The target is a bacterial DUF2200 family protein.

Target sequence: MDNTRVYRMTFASVYPHYMAKAEKKGRTKTEVDEIIFWLTGYDAEALQEHINKKTDFEQFFTQAPQINPNVEDIEDPLMQRVRYLDKLIDELAKGKSTKKILRR

Starting minibinder sequence: MSKEEIKEKIVERMLELVKKAKKKYFEKKAKSEEEKFDVEAYLFVEFPSAFFDPKKFKEDAKKYKKFKKFVEELEKHPELADEIFDELIERYQQ

Co-folded model of the target and the binder:
Amino acid sequence: MDNTRVYRMTFASVYPHYMAKAEKKGRTKTEVDEIIFWLTGYDAEALQEHINKKTDFEQFFTQAPQINPNVEDIEDPLMQRVRYLDKLIDELAKGKSTKKILRR
Amino acid sequence: MSKEEIKEKIVERMLELVKKAKKKYFEKKAKSEEEKFDVEAYLFVEFPSAFFDPKKFKEDAKKYKKFKKFVEELEKHPELADEIFDELIERYQQ
Repeated sequence: MDNTRVYRMTFASVYPHYMAKAEKKGRTKTEVDEIIFWLTGYDAEALQEHINKKTDFEQFFTQAPQINPNVEDIEDPLMQRVRYLDKLIDELAKGKSTKKILRR
Repeated sequence: MSKEEIKEKIVERMLELVKKAKKKYFEKKAKSEEEKFDVEAYLFVEFPSAFFDPKKFKEDAKKYKKFKKFVEELEKHPELADEIFDELIERYQQ
């Protein structure tokens, strides 16, 4: 797949599938949202607004109030942020505690 | 097995996954006609290694028993991942 295709995907289109992936393994909406809040600095109202407006991943991460500083430097920071979100949800689905996932 | 036969068999098996996921998705959503099941987003979430790099399709496929026989054939034809995803998106948007 082309990286441009990923950037044009909307957060709203992906979010239900992250939820389904987590719920399949007994995790909760609260835990999924907590990861997203930690990673981006968004709160619940901002997240819902991006869902309602169908914000794409490029704008979703560009507009984030913060990106958690544990994200590694790479040549394509936007793609790194998308891949990191995916990694964190996968850790949640594999049973890792949110205390460990959130790198607090 | 020809390249085209491999592609068709994998498409069939992935379509089964997509249909099952769509059924579960709408069972939870009940009555919302404005929400659509986005096949591309589903594939991104469930096949993330392949989505970023077609050569890594086998990494995502290993977790599904129905793909076990095709992992070695996929390694021989890494370009198939994009073709398979495009075909699934096209077929399911009907």

All structures and binding outcomes described here are computed predictions, and none has been measured.

The first variant carries Val45Tyr/Leu88Val. Binder Val45, in helix 2, rests against target His17, Tyr18 and Lys21 and hydrogen-bonds through its backbone to Lys21, while binder Leu88 has no steady target contact. With these mutations, the binder is predicted to grip the target far worse. No reliable bound pose emerges, possibly because tyrosine is too bulky for the valine site, although the mutations are not tested separately. The starting design remains the parent sequence.

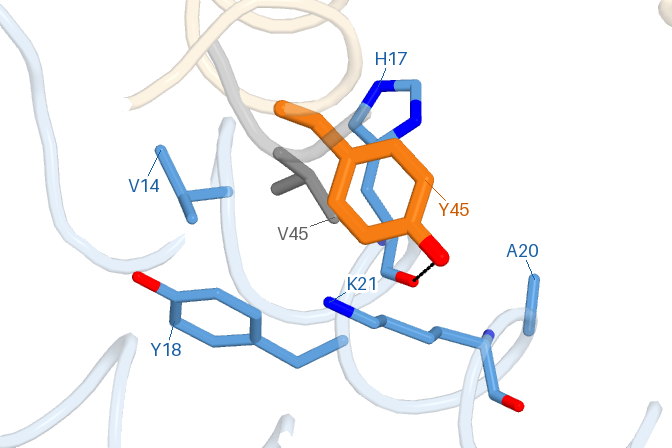
Val45Tyr with target Val14, His17, Tyr18, Ala20 and Lys21, showing the old side chain in gray, the new one in orange and target residues in blue. Dashes in these pictures mark polar contacts in a single prediction; the text counts only contacts that most of the models share.

In Lys29Tyr/Asp82Glu, the original Lys29 of binder helix 1 has no consistent partner, and Asp82 hydrogen-bonds to the backbone of target Met1. The binder bearing this pair is modelled to engage the target more tightly than the parent sequence does. Tyr29 lies across target Pro16, Met19, Ala20 and Glu23 and hydrogen-bonds to Glu23, whereas binder Glu82 makes no steady contact here. Binder Asp38 also gains a hydrogen bond to target Ser13. The added aromatic surface plausibly helps, but its effect is not isolated. Both mutations are carried forward.

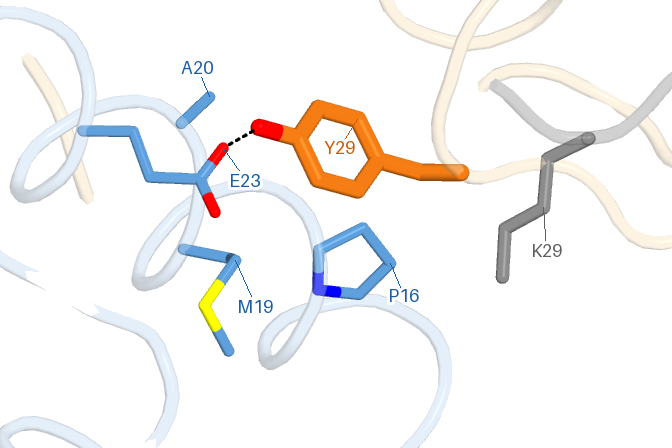
Lys29Tyr with target Pro16, Met19, Ala20 and Glu23, the old binder overlaid on the new pose.

Phe52Gln replaces a ring that touches target Val6, Met79 and Arg83. This helix 3 mutation in the binder is predicted to leave binding about as it is. Gln52 keeps only the Arg83 contact, which suggests that the other contacts add little or that a polar group near the arginine compensates. The mutation is not adopted.

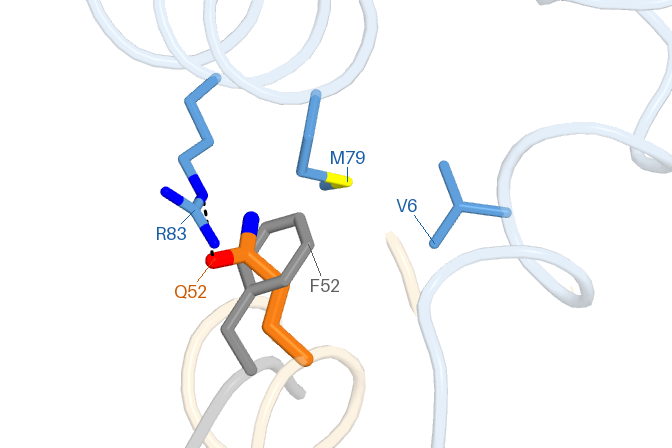
Phe52Gln with target Val6, Met79 and Arg83.

Asp38Phe/Phe51Trp changes a binder loop aspartate that hydrogen-bonds to target Ser13 and a helix 3 ring that meets target Met1 and Met9. With both mutations, the binder is expected to hold the target far less well, and they are discarded. The variant cannot be placed with confidence. Loss of the hydrogen bond, crowding by either larger side chain, or both could be responsible.

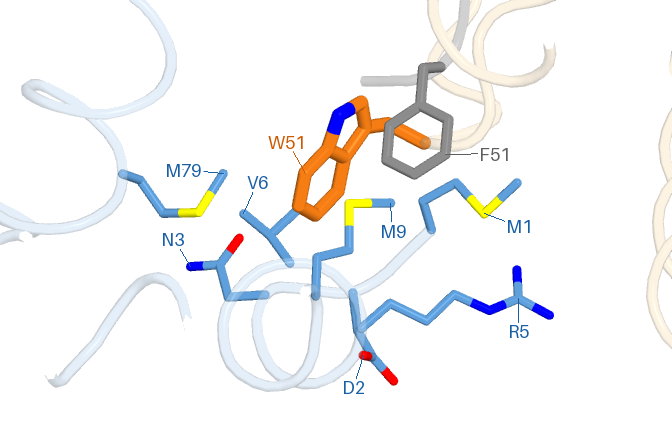
Phe51Trp overlaid on the parent's pose, near target Met1, Arg5, Val6, Met9 and Met79.

Glu40Lys/Pro48Tyr alters binder Glu40, which forms a salt bridge with target Arg5, and binder Pro48, which grazes target Asp86. This variant is predicted to engage the target much less tightly than the parent sequence, which is retained. The pose shifts: Lys40 only brushes target Met9, Tyr48 meets target Met79, and binder Tyr25 and Tyr29 both leave target Pro16. Charge reversal beside Arg5 is a likely cost, and the bulky tyrosine may add to the displacement.

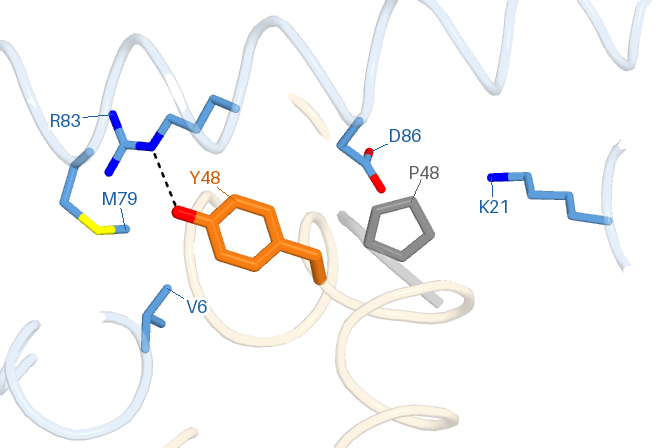
Pro48Tyr with target Val6, Lys21, Met79, Arg83 and Asp86.

Phe51Tyr adds a hydroxyl to the ring lying against target Met1 and Met9. This single mutation in the binder strengthens predicted binding and is kept. Tyr51 retains both methionine contacts and also touches target Val6. Elsewhere, binder Tyr25, Glu40 and Phe52 gain contacts with target His17, Met9 and Asp86, respectively. No hydrogen bond from the hydroxyl to the target appears, so the benefit may come from closer seating overall.

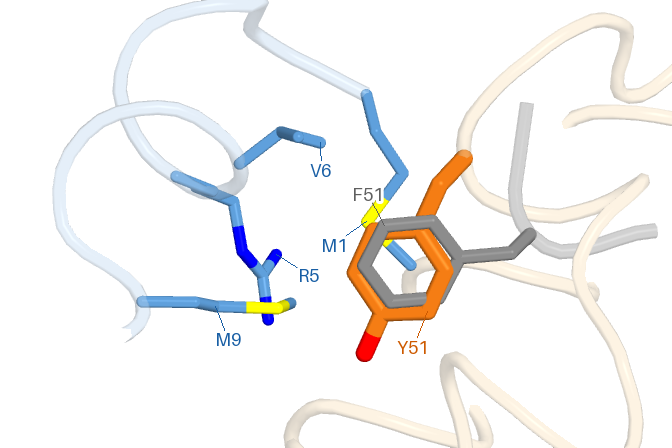
Phe51Tyr with target Met1, Arg5, Val6 and Met9.

Glu40Tyr/Phe44Leu/Val45Met remodels binder helix 2. Glu40 pairs with target Arg5, Phe44 sits among target Val6, Met9, Val14, Phe57 and Val82, and Val45 contacts target His17, Tyr18 and Lys21. With these mutations, the modelled grip on the target is far worse, and none is kept. No dependable pose is found. Removing a salt bridge while reshaping the hydrophobic center probably disrupts the fit, though the individual costs are unknown.

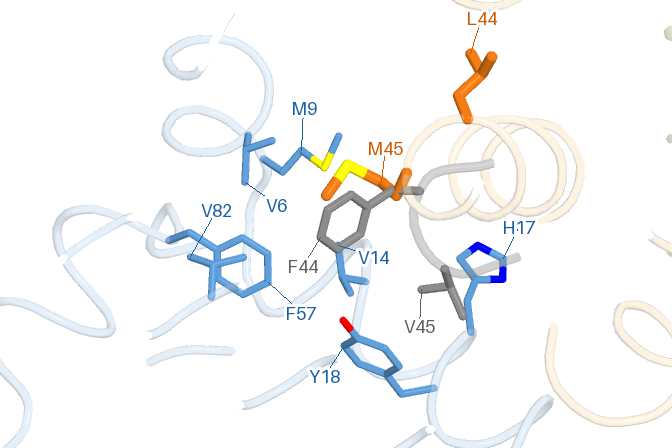
Phe44Leu/Val45Met overlaid on the parent's pose, near target Val6, Met9, Val14, His17, Tyr18, Phe57 and Val82.

Val45Ile adds one carbon to the binder side chain facing target His17, Tyr18 and Lys21. The binder bearing it is computed to engage the target far less tightly than the parent sequence, so valine stays. Ile45 touches target Val14, His17 and Tyr18 and keeps the backbone hydrogen bond to Lys21. However, binder Phe44 loses target Phe57, and binder Glu82 loses a salt bridge that it makes with target Arg5 in the parent. The site appears so snug that even a little extra bulk disturbs other contacts.

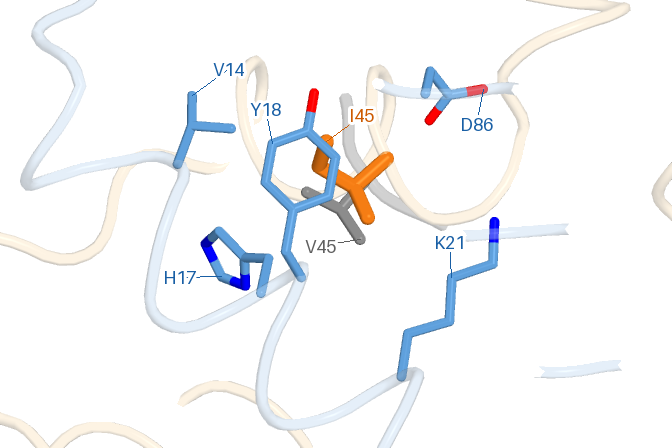
Val45Ile with target Val14, His17, Tyr18, Lys21 and Asp86.

Ala41Asn/Glu82Tyr replaces a binder alanine lying against target Ser13 and Val14, and the glutamate that touches target Met1 and pairs with Arg5. This double mutation greatly weakens predicted binding and is dropped. Without a trustworthy pose the cause is uncertain, but the loss of negative charge near Arg5 or a poor fit of either new side chain could contribute.

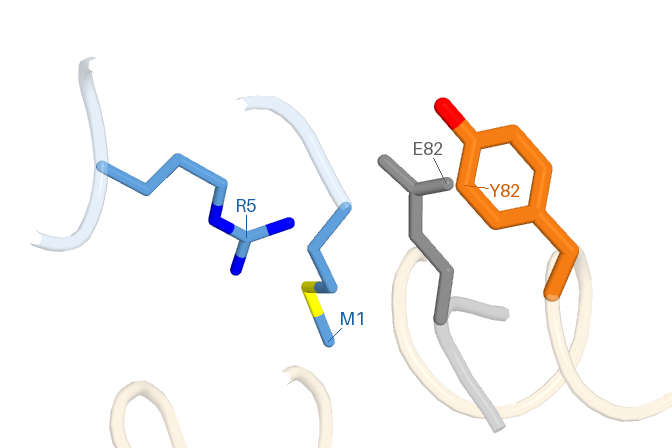
Glu82Tyr overlaid on the parent's pose, near target Met1 and Arg5.

Lys58Tyr/Lys66Ile removes lysines from binder helices 4 and 5, neither in steady contact with the target. With this pair, the binder is predicted to grip the target better, and both mutations enter the parent sequence. The new residues also lack steady contacts, and the only addition is a like-charge approach of binder Lys63 to target Lys94. The contacts do not explain the gain.

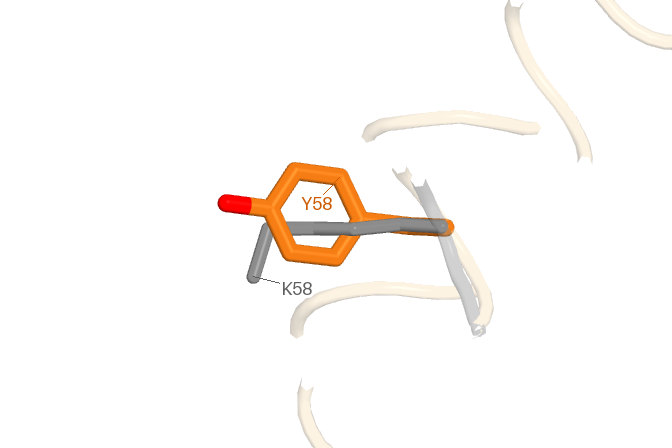
Lys58Tyr, with no target residue near enough to be drawn.

Tyr25Ile/Asp38Asn affects a binder ring that covers target Pro16 and His17 and the loop aspartate bonded to target Ser13. The resulting binder is expected to engage the target much less tightly than the parent sequence and is set aside. It adopts no well-defined pose. Isoleucine may fail to replace the flat ring surface, although an effect of neutralizing Asp38 cannot be excluded.

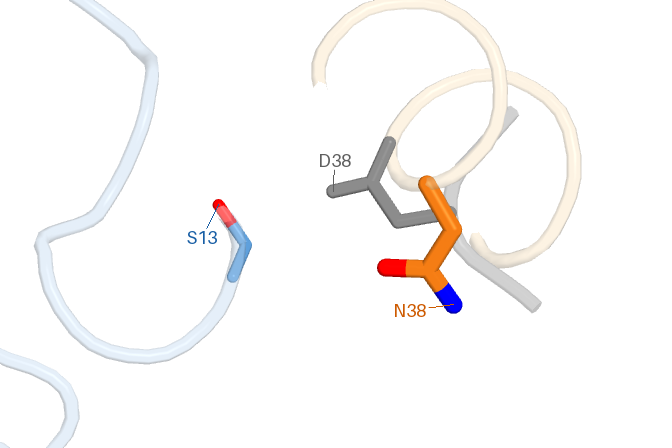
Asp38Asn with target Ser13.

Tyr51Lys/Phe52Glu exchanges neighboring rings, the first touching target Met1, Val6 and Met9 and the second target Met79, Val82, Arg83 and Asp86. These helix 3 mutations in the binder sharply weaken modelled binding and are not retained. No convincing complex forms. Placing charges against a largely nonpolar surface probably carries a heavy cost, since charged groups must shed water to be buried.

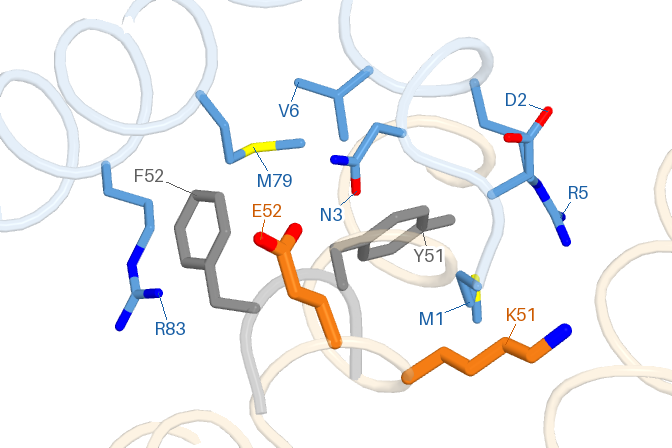
Tyr51Lys/Phe52Glu overlaid on the parent's pose, near target Met1, Arg5, Val6, Met79 and Arg83.

In Ala41Asp/Ala61Leu/Phe85Ile, binder Ala41 starts against target Ser13 and Val14, binder Ala61 has no regular partner, and binder Phe85 touches target Met1. With all three mutations, the predicted grip improves, and this variant becomes the parent sequence. Asp41 keeps the alanine's contacts and hydrogen-bonds to Ser13, which binder Asp38 releases. Ile85 still meets Met1, and Leu61 makes no steady contact. Binder Glu46 and Lys63 gain salt bridges with target Lys24 and Asp90, respectively, although Lys63 also nears target Lys21. The new polar pairings may underlie the gain, but no single mutation can be credited.

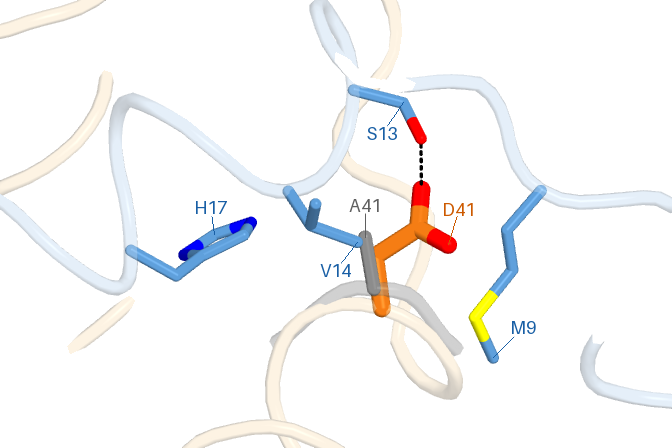
Ala41Asp with target Met9, Ser13, Val14 and His17.

Tyr29Met/Phe52Tyr changes the binder tyrosine spanning target Pro16, Met19, Ala20 and Glu23 and the phenylalanine against target Met79, Val82 and Arg83. The binder bearing both is predicted to engage the target far less tightly than the parent sequence, which stands. Met29 holds none of the tyrosine's contacts. Tyr52 hydrogen-bonds to target Asp86 but leaves Val82, and binder Pro48 loses its contact with that aspartate. The new bond seemingly cannot offset the lost packing.

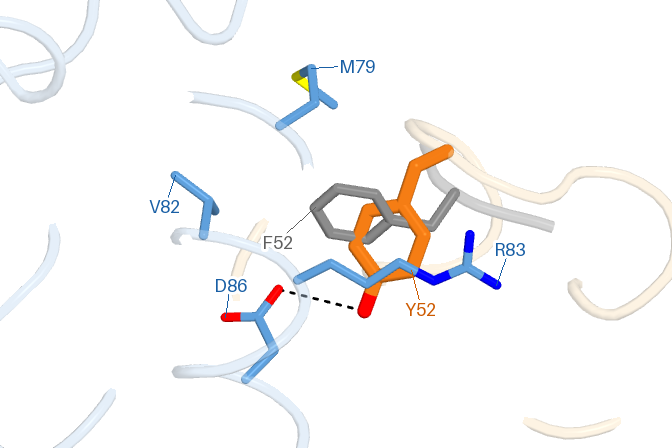
Phe52Tyr with target Met79, Val82, Arg83 and Asp86.

Lys28Arg/Glu46Tyr/Ala50Leu involves binder residues that, in order, pair with target Glu23, pair with target Lys24 and skim target Met1. This triple mutation greatly weakens computed binding and is not carried forward. Arg28 preserves its salt bridge and Leu50 remains marginal, while Tyr46 trades Lys24 for packing against target Lys21 and a hydrogen bond to its backbone. Binder Tyr51, Tyr64 and Glu82 lose their links to target Met1, Lys24 and Arg5, respectively. These losses may outweigh the packing gained elsewhere.

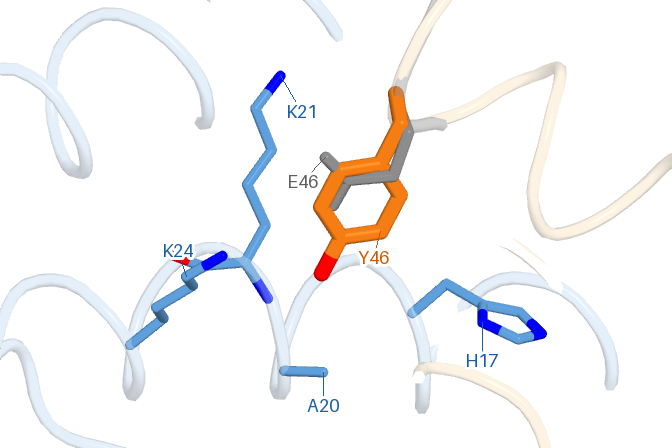
Glu46Tyr with target His17, Ala20, Lys21 and Lys24.

Tyr25Thr shortens the helix 1 side chain that covers target Pro16 and His17. With this mutation, the binder is modelled to grip the target far worse, so tyrosine is kept. Thr25 touches only target Ala20, and the salt bridge from binder Glu82 to target Arg5 disappears. As the sole change, it points to a need for a broad ring over Pro16 and His17.

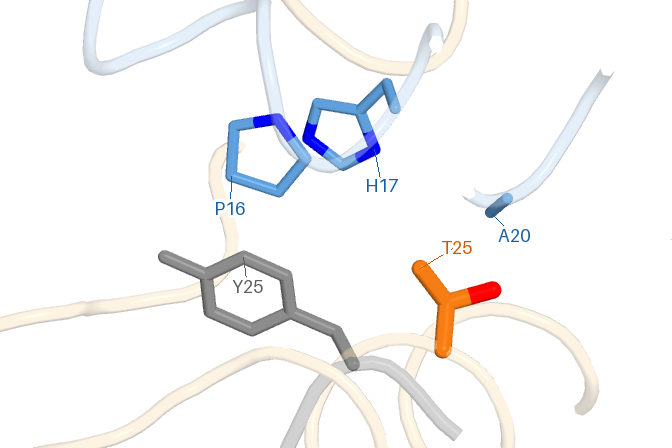
Tyr25Thr with target Pro16, His17 and Ala20.

Val45Ser/Glu82Val replaces the binder valine against target His17, Tyr18 and Lys21 and the glutamate beside target Met1 and Arg5. This variant is expected to engage the target far less tightly than the parent sequence and is rejected. Its placement is unresolved. Serine offers less nonpolar surface and valine cannot form a salt bridge, so either could contribute.

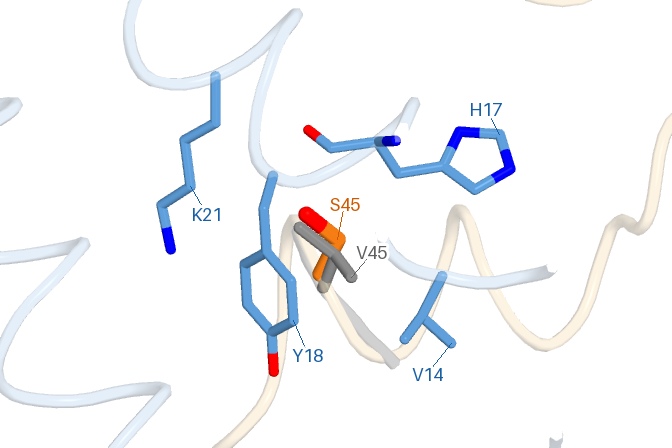
Val45Ser overlaid on the parent's pose, near target Val14, His17, Tyr18 and Lys21.

Glu40Gln neutralizes a side chain that now forms salt bridges with target Arg5 and Arg8. This helix 2 mutation in the binder weakens predicted binding and is not adopted. Gln40 still touches Arg5 and hydrogen-bonds to it, but binder Glu82 and Asp86 also lose their salt bridges to that arginine. Because glutamine and glutamate are similar in shape, charge is probably what matters.

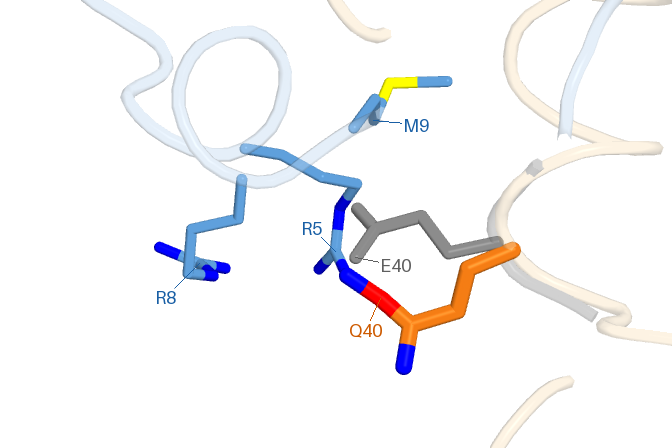
Glu40Gln with target Arg5, Arg8 and Met9.

The best design overall carries Lys29Tyr/Ala41Asp/Phe51Tyr/Lys58Tyr/Ala61Leu/Lys66Ile/Asp82Glu/Phe85Ile. It is predicted to bind far better than the starting design, with a confidently modelled interface.

Final sequence: MSKEEIKEKIVERMLELVKKAKKKYFEKYAKSEEEKFDVEDYLFVEFPSAYFDPKKFYEDLKKYKIFKKFVEELEKHPELAEEIIDELIERYQQ

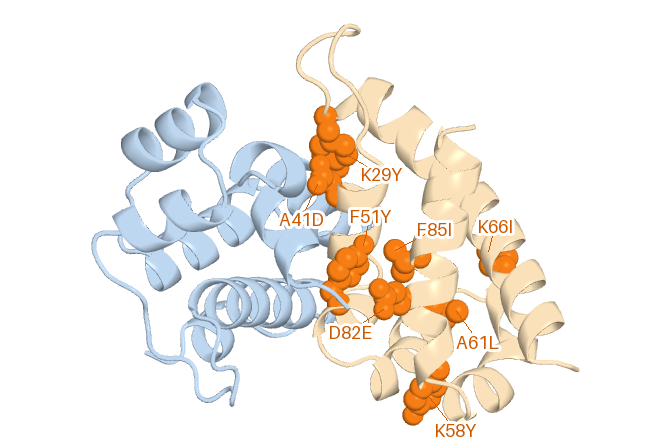
The whole final complex, with the target in pale blue, the binder in pale orange and side chains that differ from the start as orange spheres.

The predictions favor a closely fitted hydrophobic center, with binder Phe44 against target Val6, Met9 and Val82, and binder Val45 against target His17, Tyr18 and Lys21. Valine is preferred even over isoleucine, whereas the role of Phe44 is inferred mainly from its contacts. Binder tyrosines flank this center: Tyr25 and Tyr29 cover the target helix from Pro16 to Glu23, and Tyr51 lies against target Met1. Binder position 52 is more permissive, accepting glutamine with little predicted change.

Around the center, the models favor complementary polar groups. Binder Glu40, Glu82 and Asp86 surround target Arg5, binder Asp41 hydrogen-bonds to target Ser13, and binder Lys28 and Glu46 pair with target Glu23 and Lys24. Of these, only Glu40 is tested alone. The predictions argue against enlarging binder Val45, replacing the Tyr25 ring with a small side chain, or removing the charge of Glu40. On the less direct evidence of combined mutations, they also disfavor losing Tyr29 or Glu46 and placing charges at both positions 51 and 52.